Client: The target is an HxlR-family transcriptional regulator from Pseudomonadota. Its sequence is: MSIEPQQLPADCRRARDILARVGDKWTILLLMVLGDRRMRFTELHRAINGISERMLTVTLRNLEHDGILIRTVYLTIPPRVEYELSDRGRSFKLALAPIGRWVMENQTDIEEARERIRERSPEDSAVVDD

My starting antibody Fv is: VH: EVQLVESGGGLVQPGGSLRLSCAASEFTSDDVLMSWVRQAPGKGLEWVSVIFKKSNIYYADSVKGRFTISRDNSKNTLYLQMNSLRAEDTGVYYCARFDLTDKYYWGQGTLVTVSS VL: DIQMTQSPSSLSASVGDRVTITCQASQDISNGVNWYQQKPGKAPKLLIFDTKLLATGVPSRFSASGSGTDFTFTISSLQPEDIATYYCHQYRDGTITFGQGTRLEIK

Where does it sit?

Consultant: On the loop from Leu75 to Pro79, the neighboring strands, and helical residues such as Thr42 and Glu53. All structures and binding outcomes here are computed, not measured. Numbering runs sequentially along each chain, and residues without a chain label are the target's.

Client: Heavy-chain Asp102 pairs with Arg40 and hydrogen-bonds to Thr42, heavy-chain Lys103 pairs with Glu53, and light-chain Tyr91 touches Thr76 and Ile77. What about heavy-chain D102V and K103R with light-chain Y91W?

Consultant: That candidate ranks lower. Arginine keeps the Glu53 salt bridge and tryptophan shifts toward Leu75, but valine cannot replace aspartate's polar bonds, a likely cost.

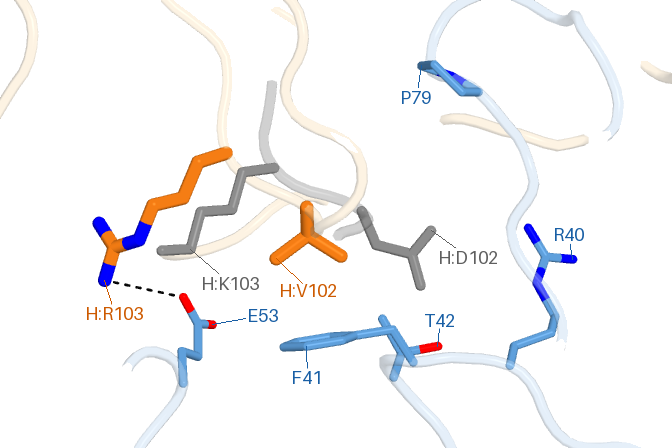
Heavy-chain D102V and K103R near Arg40, Thr42 and Glu53, with old side chains gray, new ones orange and target residues blue. Throughout, dashed lines are the polar contacts of just the one model drawn; the text follows the consensus of the predictions, so the two can differ.

Client: Heavy-chain Asp31 pairs with Arg71, heavy-chain Leu33 rests on Pro79, and light-chain Ala55 grazes Arg46. Suppose they become D31N, L33N and A55R?

Consultant: The predicted effect is strongly negative, and no reliable binding arrangement emerges. A polar group against proline or an arginine near Arg46 could be responsible, but the mutations cannot be separated.

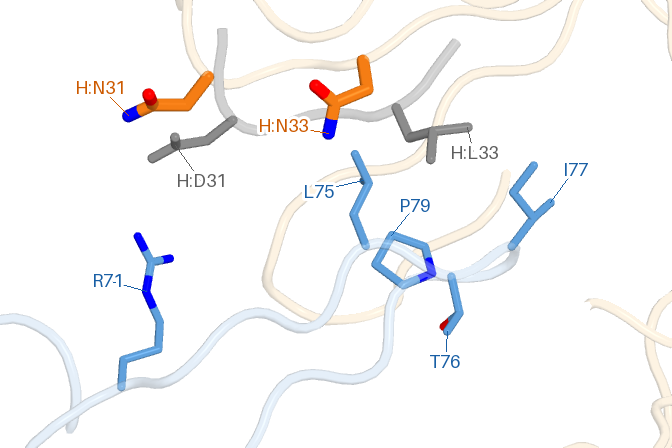
Heavy-chain D31N and L33N, laid onto the parent's pose near Arg71 and Pro79.

Client: Heavy-chain Leu100, in CDR-H3, lies against Val73, Pro79 and Val81. What does L100E do?

Consultant: It is predicted to strengthen binding and becomes the parent sequence. Glutamate forms a salt bridge with Arg61, while heavy-chain Phe52 picks up Val73 and Pro79. A charge probably suits this arginine-lined edge, especially with another residue covering the nonpolar patch.

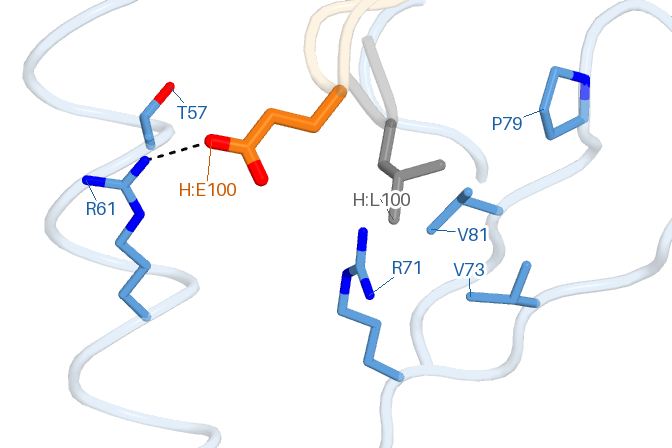
Heavy-chain L100E with Arg61, Arg71, Val73, Pro79 and Val81.

Client: In the heavy chain, Ser29 has no lasting contact, Leu33 touches Pro79, and Phe98 covers Pro78 and Pro79. How do S29E, L33M and F98Y fare?

Consultant: Together they are expected to hurt. Methionine adds Ile77, tyrosine hydrogen-bonds to Arg40, and glutamate finds no partner. Heavy-chain Phe52 leaves Pro79, but the contacts offer no clear explanation.

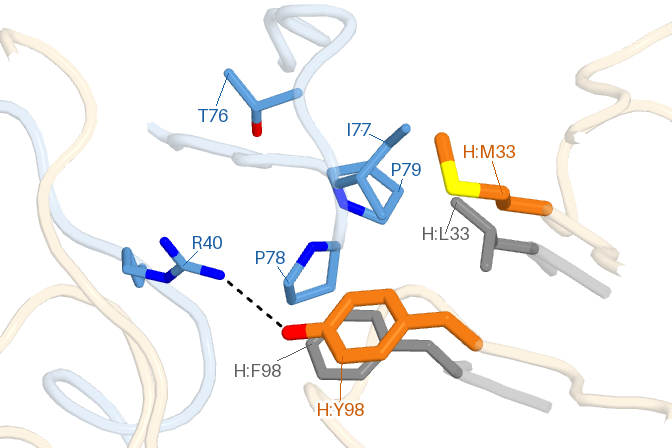
Heavy-chain L33M and F98Y beside Arg40, Ile77, Pro78 and Pro79.

Client: And heavy-chain T101L, where threonine sits against Phe41?

Consultant: This candidate is predicted to bind more weakly. Leucine still meets Phe41, but heavy-chain Tyr104 loses Pro78, so the extra bulk may disturb CDR-H3.

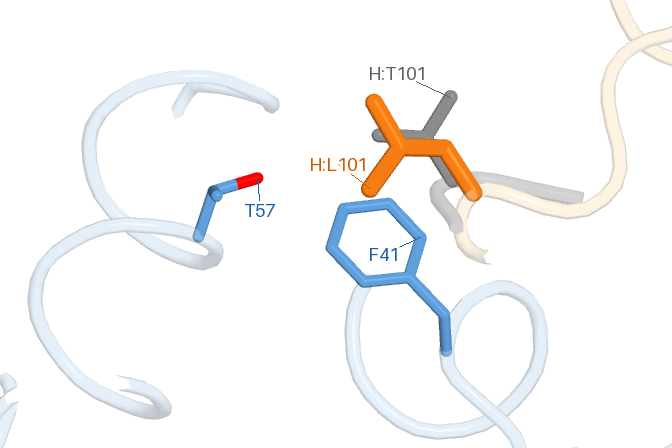
Heavy-chain T101L near Phe41 and Thr57.

Client: Light-chain Gly94 has no stable contact with the target. What happens with G94L?

Consultant: It ranks far lower, and the complex can no longer be placed with confidence. Glycine may allow a CDR-L3 backbone shape that leucine cannot adopt.

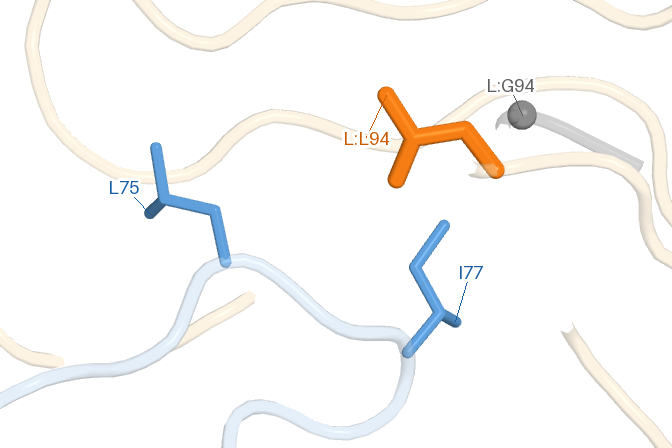
Light-chain G94L with Leu75 and Ile77.

Client: Consider heavy-chain D31Y and F98H with light-chain N31W. The old residues contact Arg71, the Pro78–Pro79 pair and Thr76, respectively.

Consultant: The predicted effect is negative. Tyrosine lies against Arg61 and Arg71, histidine hydrogen-bonds to the Pro79 backbone, and tryptophan reaches Tyr74 and Arg80. The binder shifts, however, and CDR-H2 gives up contacts with Leu75, Ile77 and Pro79, which may outweigh the gains.

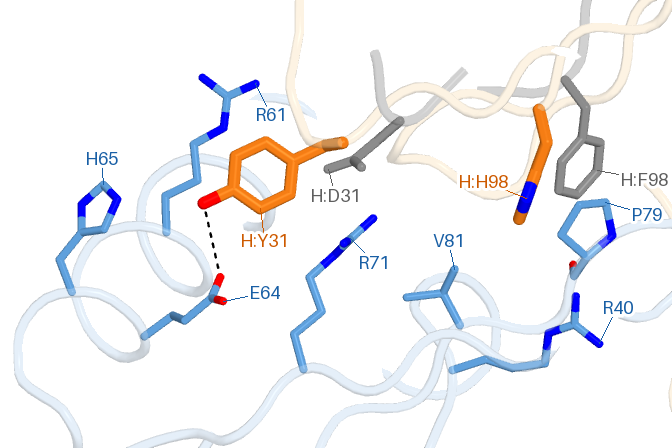
Heavy-chain D31Y and F98H near Arg61, Arg71 and Pro79.

Client: What about light-chain A55Q alone, given that alanine only brushes Arg46?

Consultant: It is predicted to weaken binding sharply. Glutamine makes no lasting target contact, so the interface does not explain the drop. Since the candidate with arginine here also ranks far lower, this part of CDR-L2 may need a small residue.

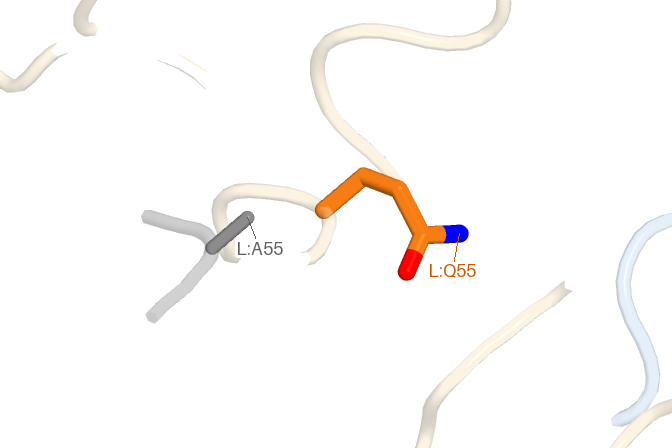
Light-chain A55Q, with no target residue close enough to draw.

Client: Heavy-chain Glu100 pairs with Arg61, heavy-chain Asp102 holds Arg40 and Thr42, and light-chain Asn31 touches Thr76. What if they become E100Y, D102E and N31D?

Consultant: That is expected to hurt considerably. Tyrosine trades the salt bridge for Phe41 and Val81, and the new aspartate loses Thr76. Glutamate keeps Arg40 and Thr42 but drops the hydrogen bond to the latter's backbone. These losses plausibly add up.

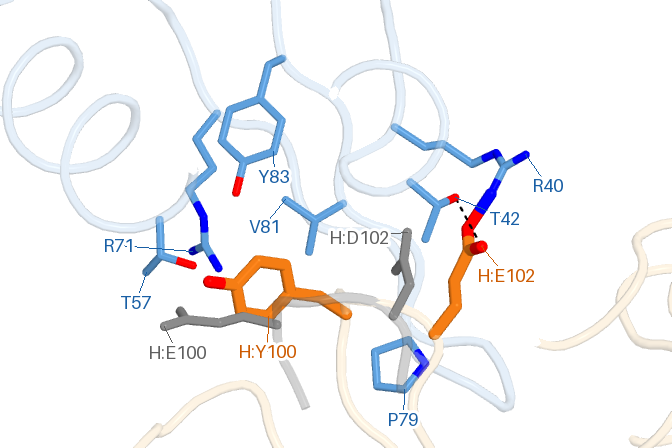
Heavy-chain E100Y and D102E among Arg40, Thr42, Arg71 and Val81.

Client: Heavy-chain Leu33 meets Pro79, light-chain Thr56 skims Thr42, Arg46 and Glu53, and light-chain Tyr91 covers Thr76 and Ile77. How about L33I, T56R and Y91A?

Consultant: The combination ranks lower. Isoleucine adds Val73 and arginine merely grazes Glu53. Alanine no longer reaches Ile77, nor does heavy-chain Val50, so a looser enclosure of that side chain may be the cost.

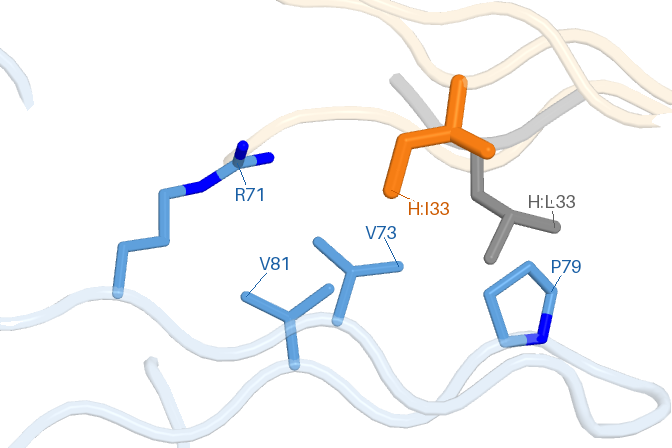
Heavy-chain L33I near Val73 and Pro79, with the old binder laid onto the new pose.

Client: Light-chain Ile96 also touches Ile77. What does I96F do?

Consultant: Binding is predicted to weaken. The ring keeps Ile77, but surrounding contacts rearrange: light-chain Phe49 gains Pro78 while heavy-chain Tyr104 loses it. The pocket may be too snug for phenylalanine.

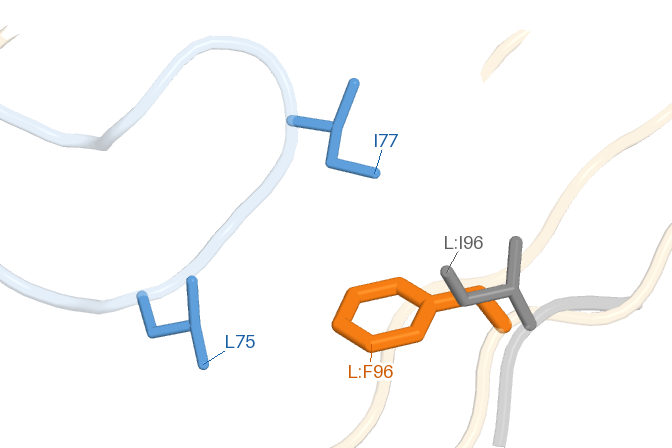
Light-chain I96F beside Leu75 and Ile77.

Client: Heavy-chain Asp31 pairs with Arg71, light-chain Leu53 rests on Thr42 and Glu43, and the backbone of light-chain Leu54 hydrogen-bonds to Arg46. What of D31I, L53V and L54I?

Consultant: The candidate ranks about level with the parent sequence, which stays. The salt bridge disappears and valine hardly reaches Glu43, suggesting neither contact is essential. The Arg46 bond survives, as it uses the binder's backbone.

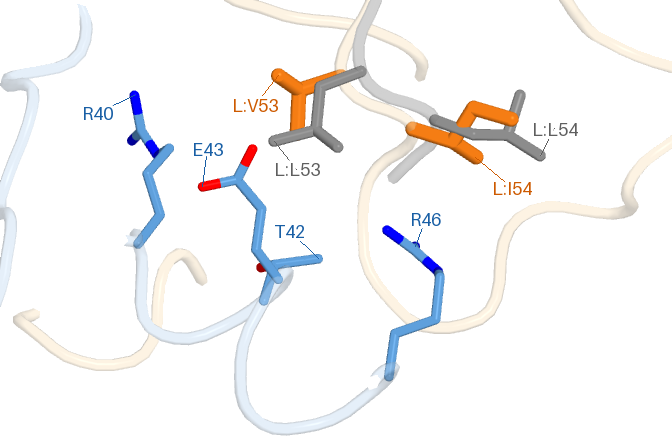
Light-chain L53V and L54I near Thr42, Glu43 and Arg46.

Client: In the heavy chain, Asp30 and Lys54 lack steady partners, while Leu33 touches Pro79. How do D30L, L33M and K54N compare?

Consultant: This candidate is predicted to bind more tightly and becomes the parent sequence. Leucine meets Thr57, methionine spans Ile77, Pro78 and Pro79, and asparagine brushes Leu75. Heavy-chain Val32 gains Pro79 and Val81. Broader nonpolar contact probably offsets the lost salt bridges from heavy-chain Asp31 to Arg71 and heavy-chain Glu100 to Arg61; the glutamate now pairs with Arg71. L33M also appears in a lower-ranking candidate, so it cannot take sole credit.

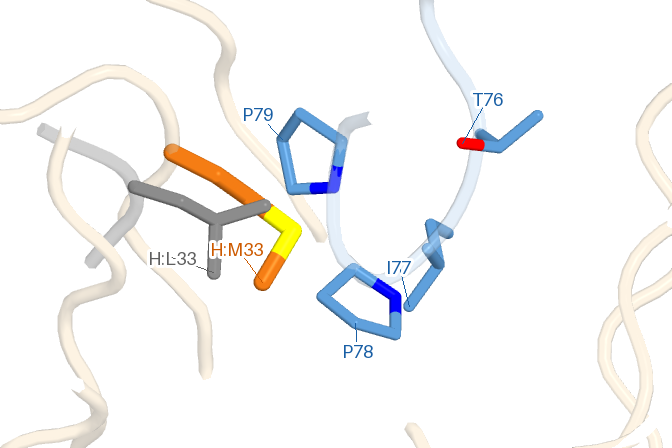
Heavy-chain L33M along Thr76, Ile77, Pro78 and Pro79.

Client: And light-chain T56Q, where threonine just skims Thr42, Arg46 and Glu53?

Consultant: The predicted effect is neutral, so it is not carried forward. Glutamine also brushes Phe41 and His45, but such glancing contacts probably contribute little.

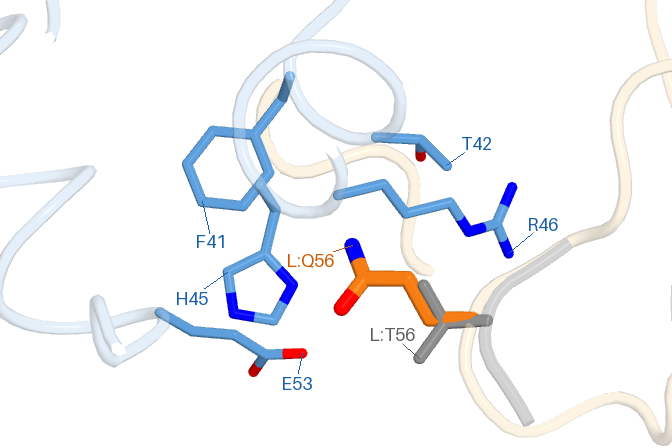
Light-chain T56Q near Phe41, Thr42, His45, Arg46 and Glu53.

Client: Heavy-chain Val32 touches Pro79 and Val81, heavy-chain Phe98 covers Pro78 and Pro79, and light-chain Ile96 meets Ile77. What about V32L, F98Y and I96T?

Consultant: The ranking is essentially unchanged, and the parent sequence stays. Each replacement keeps those partners, which likely explains the tolerance. Tyrosine again hydrogen-bonds to Arg40, with no evident net benefit.

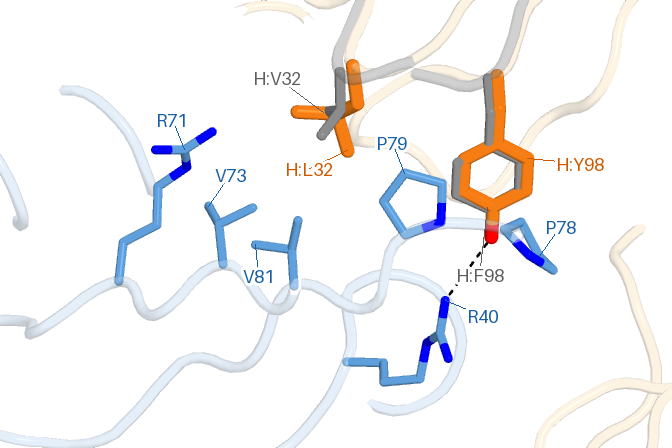
Heavy-chain V32L and F98Y with Arg40, Pro78, Pro79 and Val81.

Client: Which design is best overall?

Consultant: The one with heavy-chain D30L, L33M, K54N and L100E. It ranks far higher than the start, though confidence in its predicted interface is moderate. Its sequence is: VH: EVQLVESGGGLVQPGGSLRLSCAASEFTSLDVMMSWVRQAPGKGLEWVSVIFKNSNIYYADSVKGRFTISRDNSKNTLYLQMNSLRAEDTGVYYCARFDETDKYYWGQGTLVTVSS VL: DIQMTQSPSSLSASVGDRVTITCQASQDISNGVNWYQQKPGKAPKLLIFDTKLLATGVPSRFSASGSGTDFTFTISSLQPEDIATYYCHQYRDGTITFGQGTRLEIK

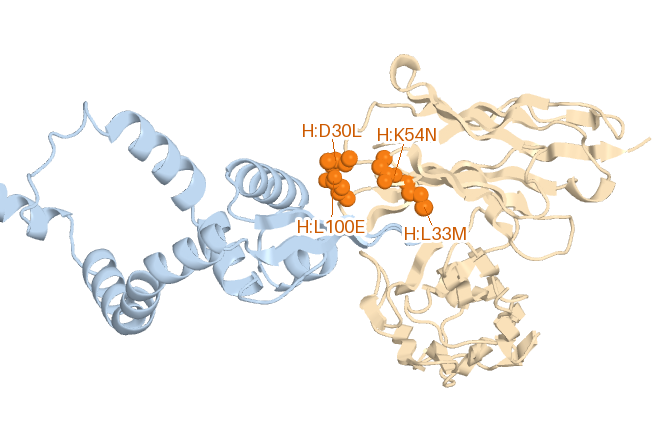
The final complex, with the target pale blue, the binder pale orange and side chains that differ from the start as orange spheres.

Client: What does this target want from a binder?

Consultant: The predictions favor a close nonpolar fit around Leu75, Ile77, Pro78 and Pro79. Heavy-chain Met33, Trp47, Val50, Phe52 and Phe98 supply it together with light-chain Tyr91 and Ile96, while heavy-chain Leu30 and Val32 extend it to Thr57 and Val81.

Around that core they favor complementary charges: heavy-chain Glu100 toward Arg61 or Arg71, heavy-chain Asp102 at Arg40 and Thr42, light-chain Asp50 at Arg40, and a basic heavy-chain residue 103 facing Glu53.

They disfavor extra bulk at heavy-chain Thr101 and light-chain Ile96, and especially at light-chain Ala55 and Gly94, where small residues seem to matter despite little direct contact with the target.